This document concerns the 16S rRNA methyltransferase RsmD from Bacillaceae, and a nanobody designed to bind it. Every structure and every outcome below is computed by a model that scores predicted interfaces; none is measured. Residues are numbered sequentially along each chain.

Target, RsmD: MRVIAGDLKGRYIKTAKGLKTRPTSDKLKEAIFHKIGPFFDGGNCLDLFAGSGSLGIEAISRGVDHTVFIDQSIDAIRTIEQNVTQFNIKNKCEIYRNDAFRALHILSKKNMKFDLVLLDPPYDKINYGKLMKALENVDILNDNCIVYIEHRPDEKLSIRDGIFTIKDEKKINSTTSITILEKRKMGV

Starting nanobody, the first parent sequence: EVQLLESGGGLVQPGGSLRLSCAASGRTAGNLAMGWFRQAPGKGREFVATISLTGIITYYGDSVKGRFTISRDNSKNTAYLQMNSLRAEDTAVYYCAADPFFSDRNYREGYYEYWGQGTQVTVSS

Modelled complex:
């Protein structure tokens, strides 16, 4: 897997051992960032189910100032540490090992705010409705924050009456859909 | 709640070596970035070293770079500070610090949530 565009274009991203989880393809990653970017003029990114850090590192390469990487797996954390060291981008990264729900609570307590949130949780192991409700409740999103979500086509996100506007939805194939949300501006 | 317990301080001659240990205990003790600060008499706390959650990434203060090495044993939730070529100006109380997040901002004492009680290191002939 490679960084597709930006300052790190063409650099190889190390992946965690395990052929059972397929990494986001270079084609899919290009399509994602075409929709949410293609480039950024700073801002803070949250990669909540980071894995190897592919999505969060791509965001940094494309101009995000800072990415917080979160994963529960120690192998994922090790791989992220290796990748950010290899790319000499440690100064743009924060790395935290925990489950996503506990991590969201801690981020809120630290008064952290994000402009881009990347959600690629393991299928069938996360309640997406619960995840989206938790994300809405913890107050870590700046106005106009973009949220990217990878999910099954029939997944219910439970976002209709929440703080998000749907910017895009696309079925990629029989097993994969993407949804792009924007947080509504807070009224005065 | 996390608790940090330092050990290994003492009196050592100039040019000597000493190894400090900091054992973390508590529910989230295995998920911490860890570091060392020191405070000499009449001075503020000075950053010494920090180590990432897996041990792959380390940073050092300029005054100790090349002489001190931070390491960790995650099976024991313990960080170590190996101090070589000690000088009189290394005399201080050394504090262990820890935080769930790792970043290059770990040189700031305000970044850390958890602190030990400190251990005295004295470098004297």

How should the T54S variant be ranked against the parent sequence in binding RsmD? Thr54, in the nanobody's CDR2, touches the target's Ile77, Arg78 and Glu81, and hydrogen-bonds to Glu81 through both its backbone and its side chain. Above it, by the model's prediction. Ser54 keeps both hydrogen bonds and its contact with Arg78, while neighbouring Leu53 now reaches the target's Ile95. Perhaps the smaller side chain gives Leu53 more room. T54S joins the parent sequence.

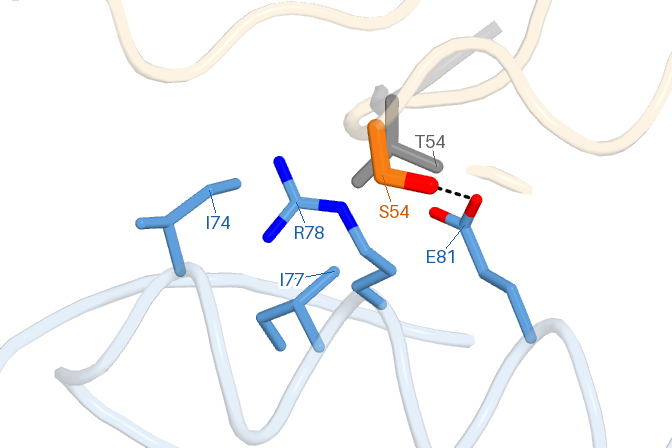
Close-up of T54S, with the old side chain in gray, the new one in orange and the target's Ile74, Ile77, Arg78 and Glu81 in blue. Each close-up shows one of several predicted models, with close polar atoms joined by dashes; the discussion ignores those that don't recur across predictions.

Where does the variant with F102Y and S103D land relative to the parent sequence? Both residues sit in CDR3, where Phe102 pairs backbone to backbone with the target's Ile95 and Ser103 rests against its Glu94. Far below it, the model predicts. The new side chains have no placement the model trusts, so there are no contacts to compare. One plausible problem is the negative charge that S103D brings close to Glu94, though the two swaps can't be separated.

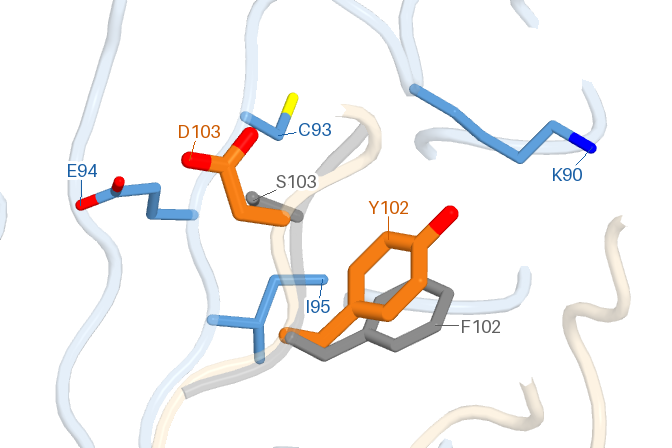
Close-up of F102Y and S103D near the target's Lys90, Cys93, Glu94 and Ile95.

Are S52P, L53F and D104E together a neutral change as far as binding goes? In CDR2, Ser52 hydrogen-bonds to the target's Glu81, and Leu53 touches Ile77, Ile95 and Tyr96 while its backbone bonds to Glu81. In CDR3, Asp104 lies against Asn91. No, the combination is predicted to be strongly detrimental. The modelled interface is too uncertain to read, but proline has no polar side chain with which to replace serine's hydrogen bond. The blame can't be divided among the three.

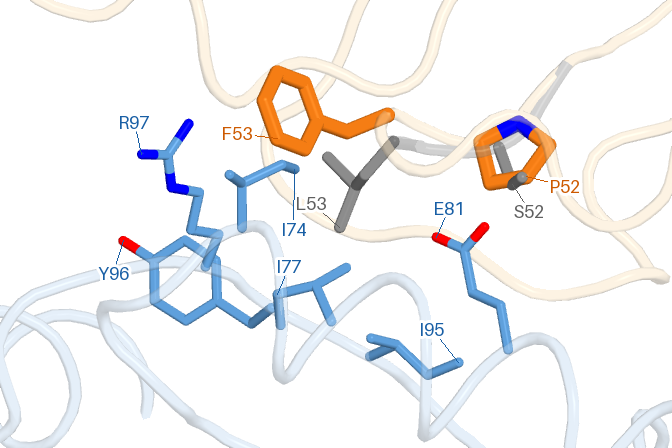
Close-up of S52P and L53F, laid onto the earlier design's pose, with the target's Ile74, Ile77, Glu81, Ile95, Tyr96 and Arg97.

How does the variant with Y59D and P100L rank against the parent sequence? Tyr59, in CDR2, only grazes the target's Lys90, while Pro100, in CDR3, sits against Tyr96. Above it, according to the prediction. Asp59 makes no lasting contact here, but Leu100 touches both Tyr96 and Ile106. Elsewhere Phe102 gains contact with Ile95, and Asp104 with Lys90. Leucine's larger greasy side chain probably suits this nonpolar spot, although Y59D may also contribute. Both swaps are carried forward.

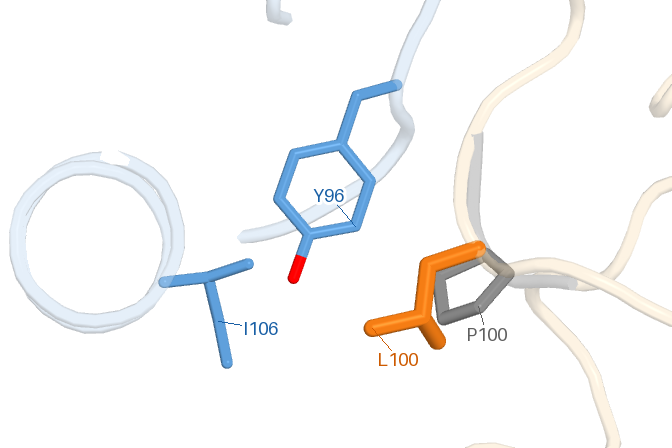
Close-up of P100L beside the target's Tyr96 and Ile106.

Where does the variant combining N31W, F102L and E113D end up? Asn31, in CDR1, uses its side chain to hydrogen-bond to the backbone of the target's Arg97. In CDR3, Phe102 holds Ile95 through its backbone and its ring, and Glu113 just brushes Lys110. Far below the parent sequence, in the model's estimate. No reliable new contacts emerge. Tryptophan can't easily replace asparagine's polar role, which may be part of the loss, but the three swaps are tested only as a group.

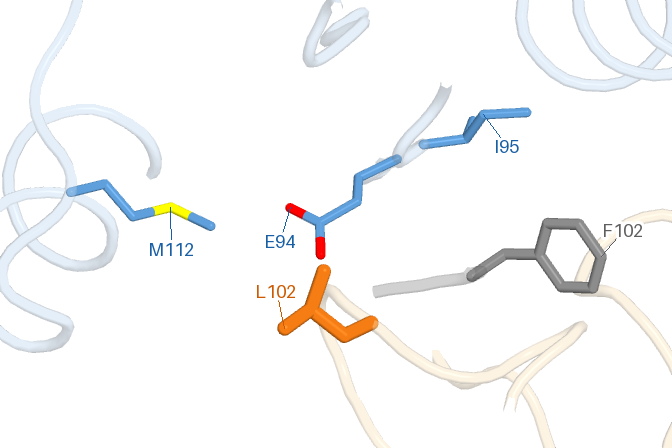
Close-up of F102L, laid onto the earlier design's pose, with the target's Glu94, Ile95 and Met112.

Is pairing S54G with S103L neutral for binding? Ser54 touches Arg78 and makes its two hydrogen bonds to Glu81; Ser103 has only slight contact with the target's Cys93 and Glu94. No, it is predicted to be strongly detrimental. Gly54 still bonds through its backbone, to Arg78 and Glu81, and Leu103 gains contact with Ile95. Leu53, however, loses Ile77, Ile95 and its backbone bond to Glu81, touching Ile74 and Arg97 instead. Losing serine's side-chain hydrogen bond may hurt, but the contacts don't fully explain so large a drop.

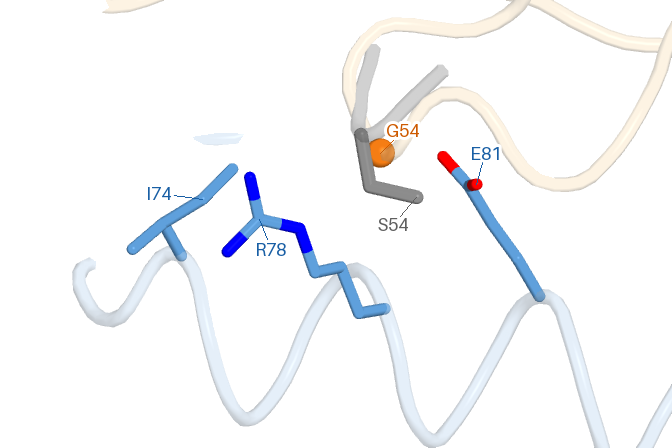
Close-up of S54G near the target's Ile74, Arg78 and Glu81.

How should the variant with S54R and F101L be ranked? Ser54 has the same contacts with Arg78 and Glu81, and Phe101, in CDR3, touches the target's Tyr96, Ile106, Leu107 and Lys110. Far below the parent sequence, the model predicts. It offers no dependable view of the altered interface. Arginine puts a positive charge near the target's own Arg78, a possible source of repulsion, but F101L could be just as responsible.

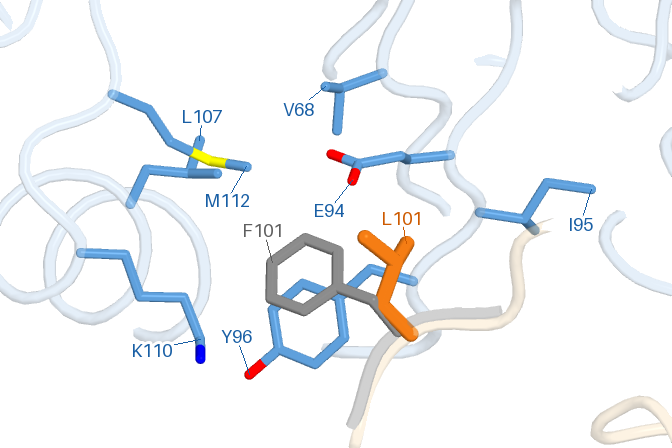
Close-up of F101L, laid onto the earlier design's pose, with the target's Val68, Glu94, Ile95, Tyr96, Leu107, Lys110 and Met112.

Where does the variant with S54K, I57Q and D104L land? Ser54 again starts from its bonds to Glu81 and contact with Arg78. Ile57, also in CDR2, lies against Glu81 and Lys90, and Asp104 touches Lys90 and Asn91. Far below the parent sequence, by prediction. The new contacts can't be resolved with any confidence. D104L removes a negative charge beside positive Lys90, which may cost something, but no single swap can be singled out.

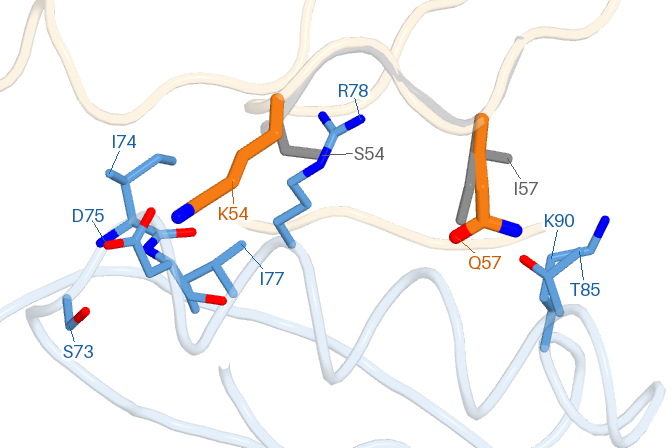
Close-up of S54K and I57Q, laid onto the earlier design's pose, with the target's Ser73, Ile74, Asp75, Ile77, Arg78, Thr85 and Lys90.

Is D104E, on its own this time, a neutral change? Asp104 touches the target's Lys90 and Asn91. Yes, it is predicted to be about neutral. Glu104 touches the same two residues, and the likely reason is simple: the negative charge stays and the side chain is only slightly longer. The parent sequence keeps Asp104.

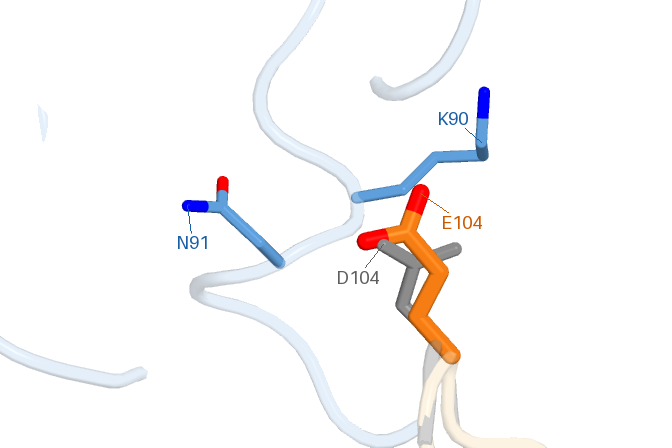
Close-up of D104E beside the target's Lys90 and Asn91.

How does the variant with S54E and F101L compare with the parent sequence? Ser54 bonds to Glu81, and Phe101 spans Tyr96, Ile106, Leu107 and Lys110. It ranks far below, the model predicts, with no trustworthy placement for either new side chain. Glutamate at 54 would set one negative charge near another, Glu81, which plausibly disfavors it. F101L is present again, so its share remains unknown.

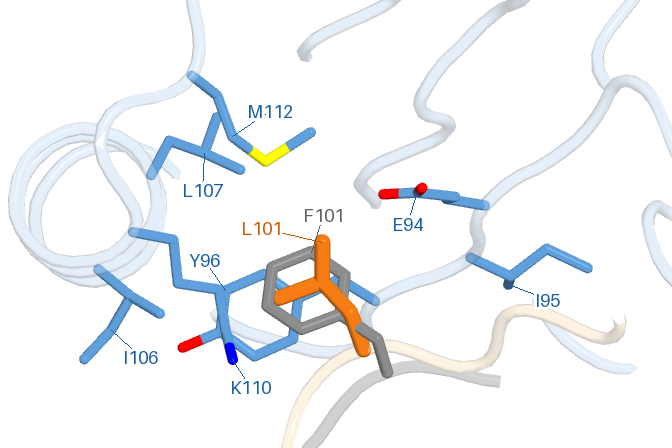
Close-up of F101L with the target's Glu94, Ile95, Tyr96, Ile106, Leu107, Lys110 and Met112.

Where does the variant with N31D and S54L fall? Asn31 bonds to the backbone of Arg97 and touches that residue; Ser54 has its familiar hold on Arg78 and Glu81. Below the parent sequence, according to the prediction, though not drastically. Asp31 forms a salt bridge with Arg97, and Leu54 touches Ile74, Ile77, Arg78 and Glu81. Yet Leu53 loses Ile77, Ile95 and Tyr96. The bulkier leucine may displace its neighbour, so that new contacts come at the expense of old ones.

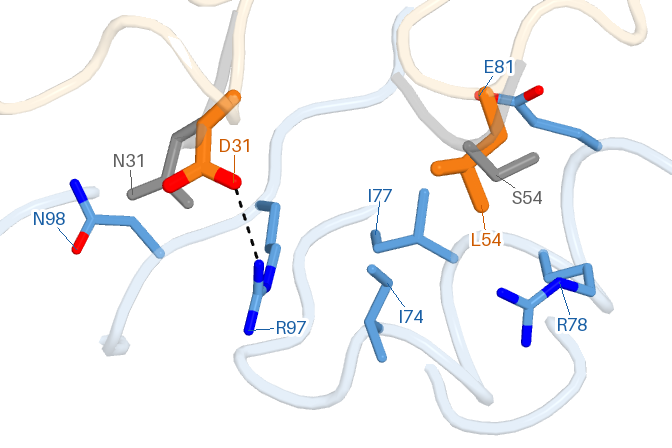
Close-up of N31D and S54L with the target's Ile74, Ile77, Arg78, Glu81, Arg97 and Asn98.

Is G55E, a single swap in CDR2, neutral for binding? Gly55 makes only marginal contact with the target's Glu81. No, it is predicted to be strongly detrimental. Glu55 touches Glu81 no more than glycine does, but Leu53 gives up Ile77, Ile95 and its backbone bond to Glu81 for contacts with Ile74 and Arg97. Asp99 gains a salt bridge with Lys110, which doesn't rescue the variant. Like charges at Glu55 and Glu81 are the likeliest reason.

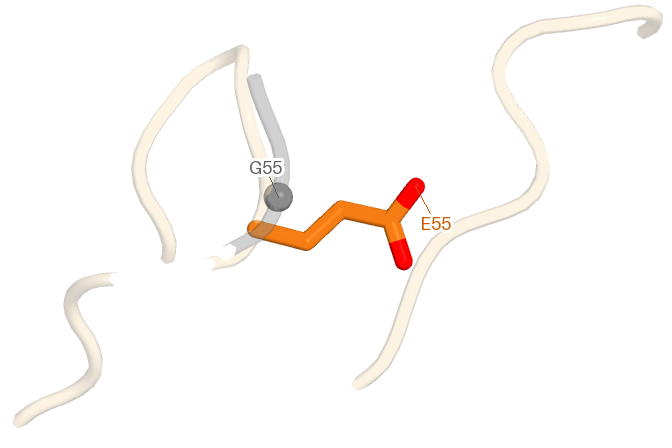
Close-up of G55E, with no target residue close enough to be drawn.

How should R27K, N31L and L100K together be ranked? In CDR1, Arg27 sits near the target's Arg102, a like charge, and Asn31 bonds to the backbone of Arg97. In CDR3, Leu100 touches Tyr96 and Ile106. Far below the parent sequence, in the model's prediction, with no clear picture of the new contacts. Lysine at 100 replaces a greasy side chain with a charged one at a largely nonpolar spot, a reasonable suspect among three.

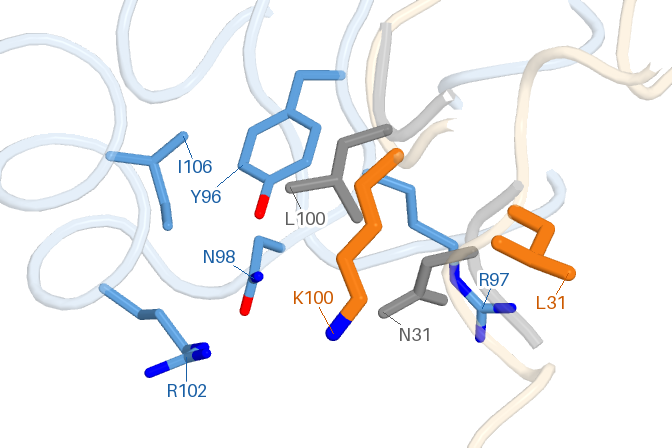
Close-up of N31L and L100K with the target's Tyr96, Arg97, Asn98, Arg102 and Ile106.

Where does the variant with G30D, F101I and D104A land? Gly30, in CDR1, hardly meets the target's Arg97; Phe101 touches Tyr96, Ile106, Leu107 and Lys110; Asp104 touches Lys90 and Asn91. Far above the parent sequence, the model predicts. Ile101 touches Glu94, Tyr96 and Lys110, and Ala104 keeps only Lys90. Asp30 makes no lasting contact, but Asn31 now hydrogen-bonds to Arg97, Ser52 touches Glu81, and Ile56 adds a backbone bond to Glu81. Arg27 is no longer close to Arg102, and Leu53 loses Ile95 and Tyr96. A negative charge at 30 may suit this positive area, but the gain belongs to the trio. All three swaps enter the parent sequence.

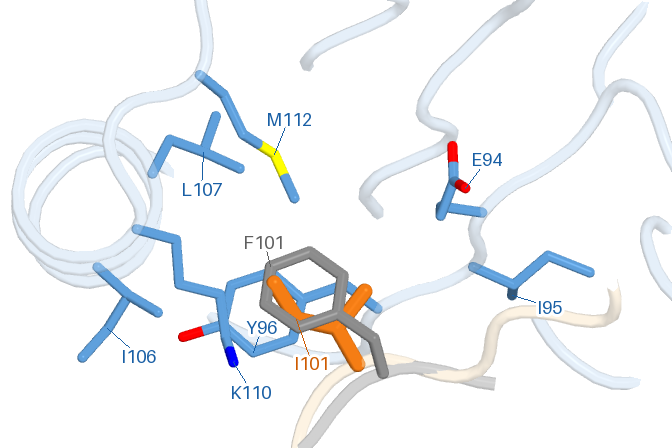
Close-up of F101I with the target's Glu94, Ile95, Tyr96, Ile106, Leu107, Lys110 and Met112.

Is the combination of I56S, D59T and I101Q neutral? Ile56 touches the target's Glu81 and Gln82 and bonds to Glu81 through its backbone. Asp59 now forms a salt bridge with Lys90, and Ile101 touches Glu94, Tyr96 and Lys110. No, it is predicted to be strongly detrimental, and the model can't place the new side chains reliably. D59T removes the charge that pairs with Lys90, and that probably matters, though the other two swaps may cost as much.

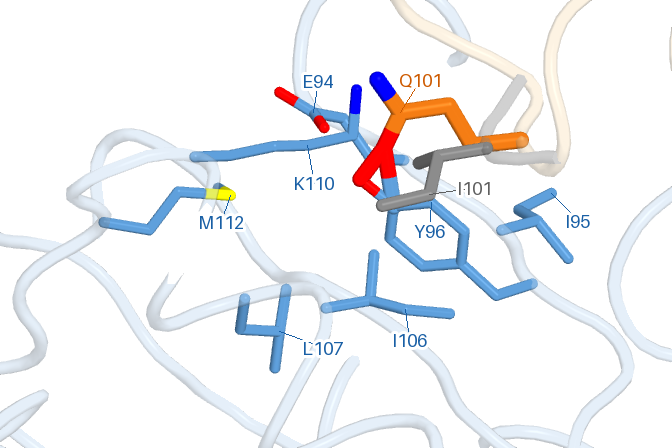
Close-up of I101Q with the target's Glu94, Ile95, Tyr96, Ile106, Leu107, Lys110 and Met112.

Which design stands best at the end? It is the parent sequence carrying G30D, T54S, Y59D, P100L, F101I and D104A, predicted to rank far above the starting nanobody.

Final nanobody: EVQLLESGGGLVQPGGSLRLSCAASGRTADNLAMGWFRQAPGKGREFVATISLSGIITDYGDSVKGRFTISRDNSKNTAYLQMNSLRAEDTAVYYCAADLIFSARNYREGYYEYWGQGTQVTVSS

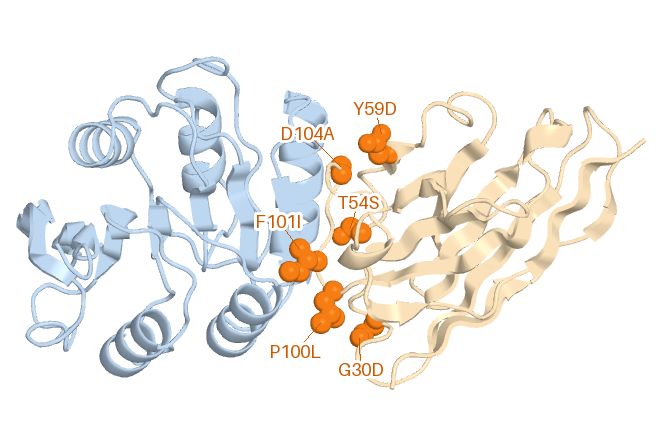
The whole final complex, with the target in pale blue, the nanobody in pale orange and the side chains that differ from the start as orange spheres.

What, then, does RsmD want from a binder? The predictions favor a CDR2 that settles against the helix around Glu81. Position 54 does best with a small hydroxyl side chain: serine beats threonine, while glycine, leucine, lysine, arginine and glutamate all appear in losing variants, always alongside another swap. Position 55 should stay glycine, since glutamate alone is predicted to cost a great deal. Leu53 and Ile56 supply greasy contact and backbone bonds, and an acid at 59 can pair with Lys90.

In CDR3, the predictions favor greasy side chains at 100 and 101, facing Tyr96 and its surroundings. Shape seems to matter at 101, where isoleucine sits in the best design and leucine only in losing ones, though never alone. Phe102, paired with Ile95, and Ser103, beside Glu94, are best left as they are on present evidence. Position 104 is tolerant: aspartate and glutamate are predicted to be equivalent, and alanine is acceptable in the best design. In CDR1, Asn31 serves Arg97 well, and every replacement tried there falls in a losing group.

What should be avoided is extra negative charge next to Glu81, and probably next to Glu94, along with polar or charged replacements for the greasy residues of CDR3. Where swaps were tested only together, these remain leads for single-swap tests.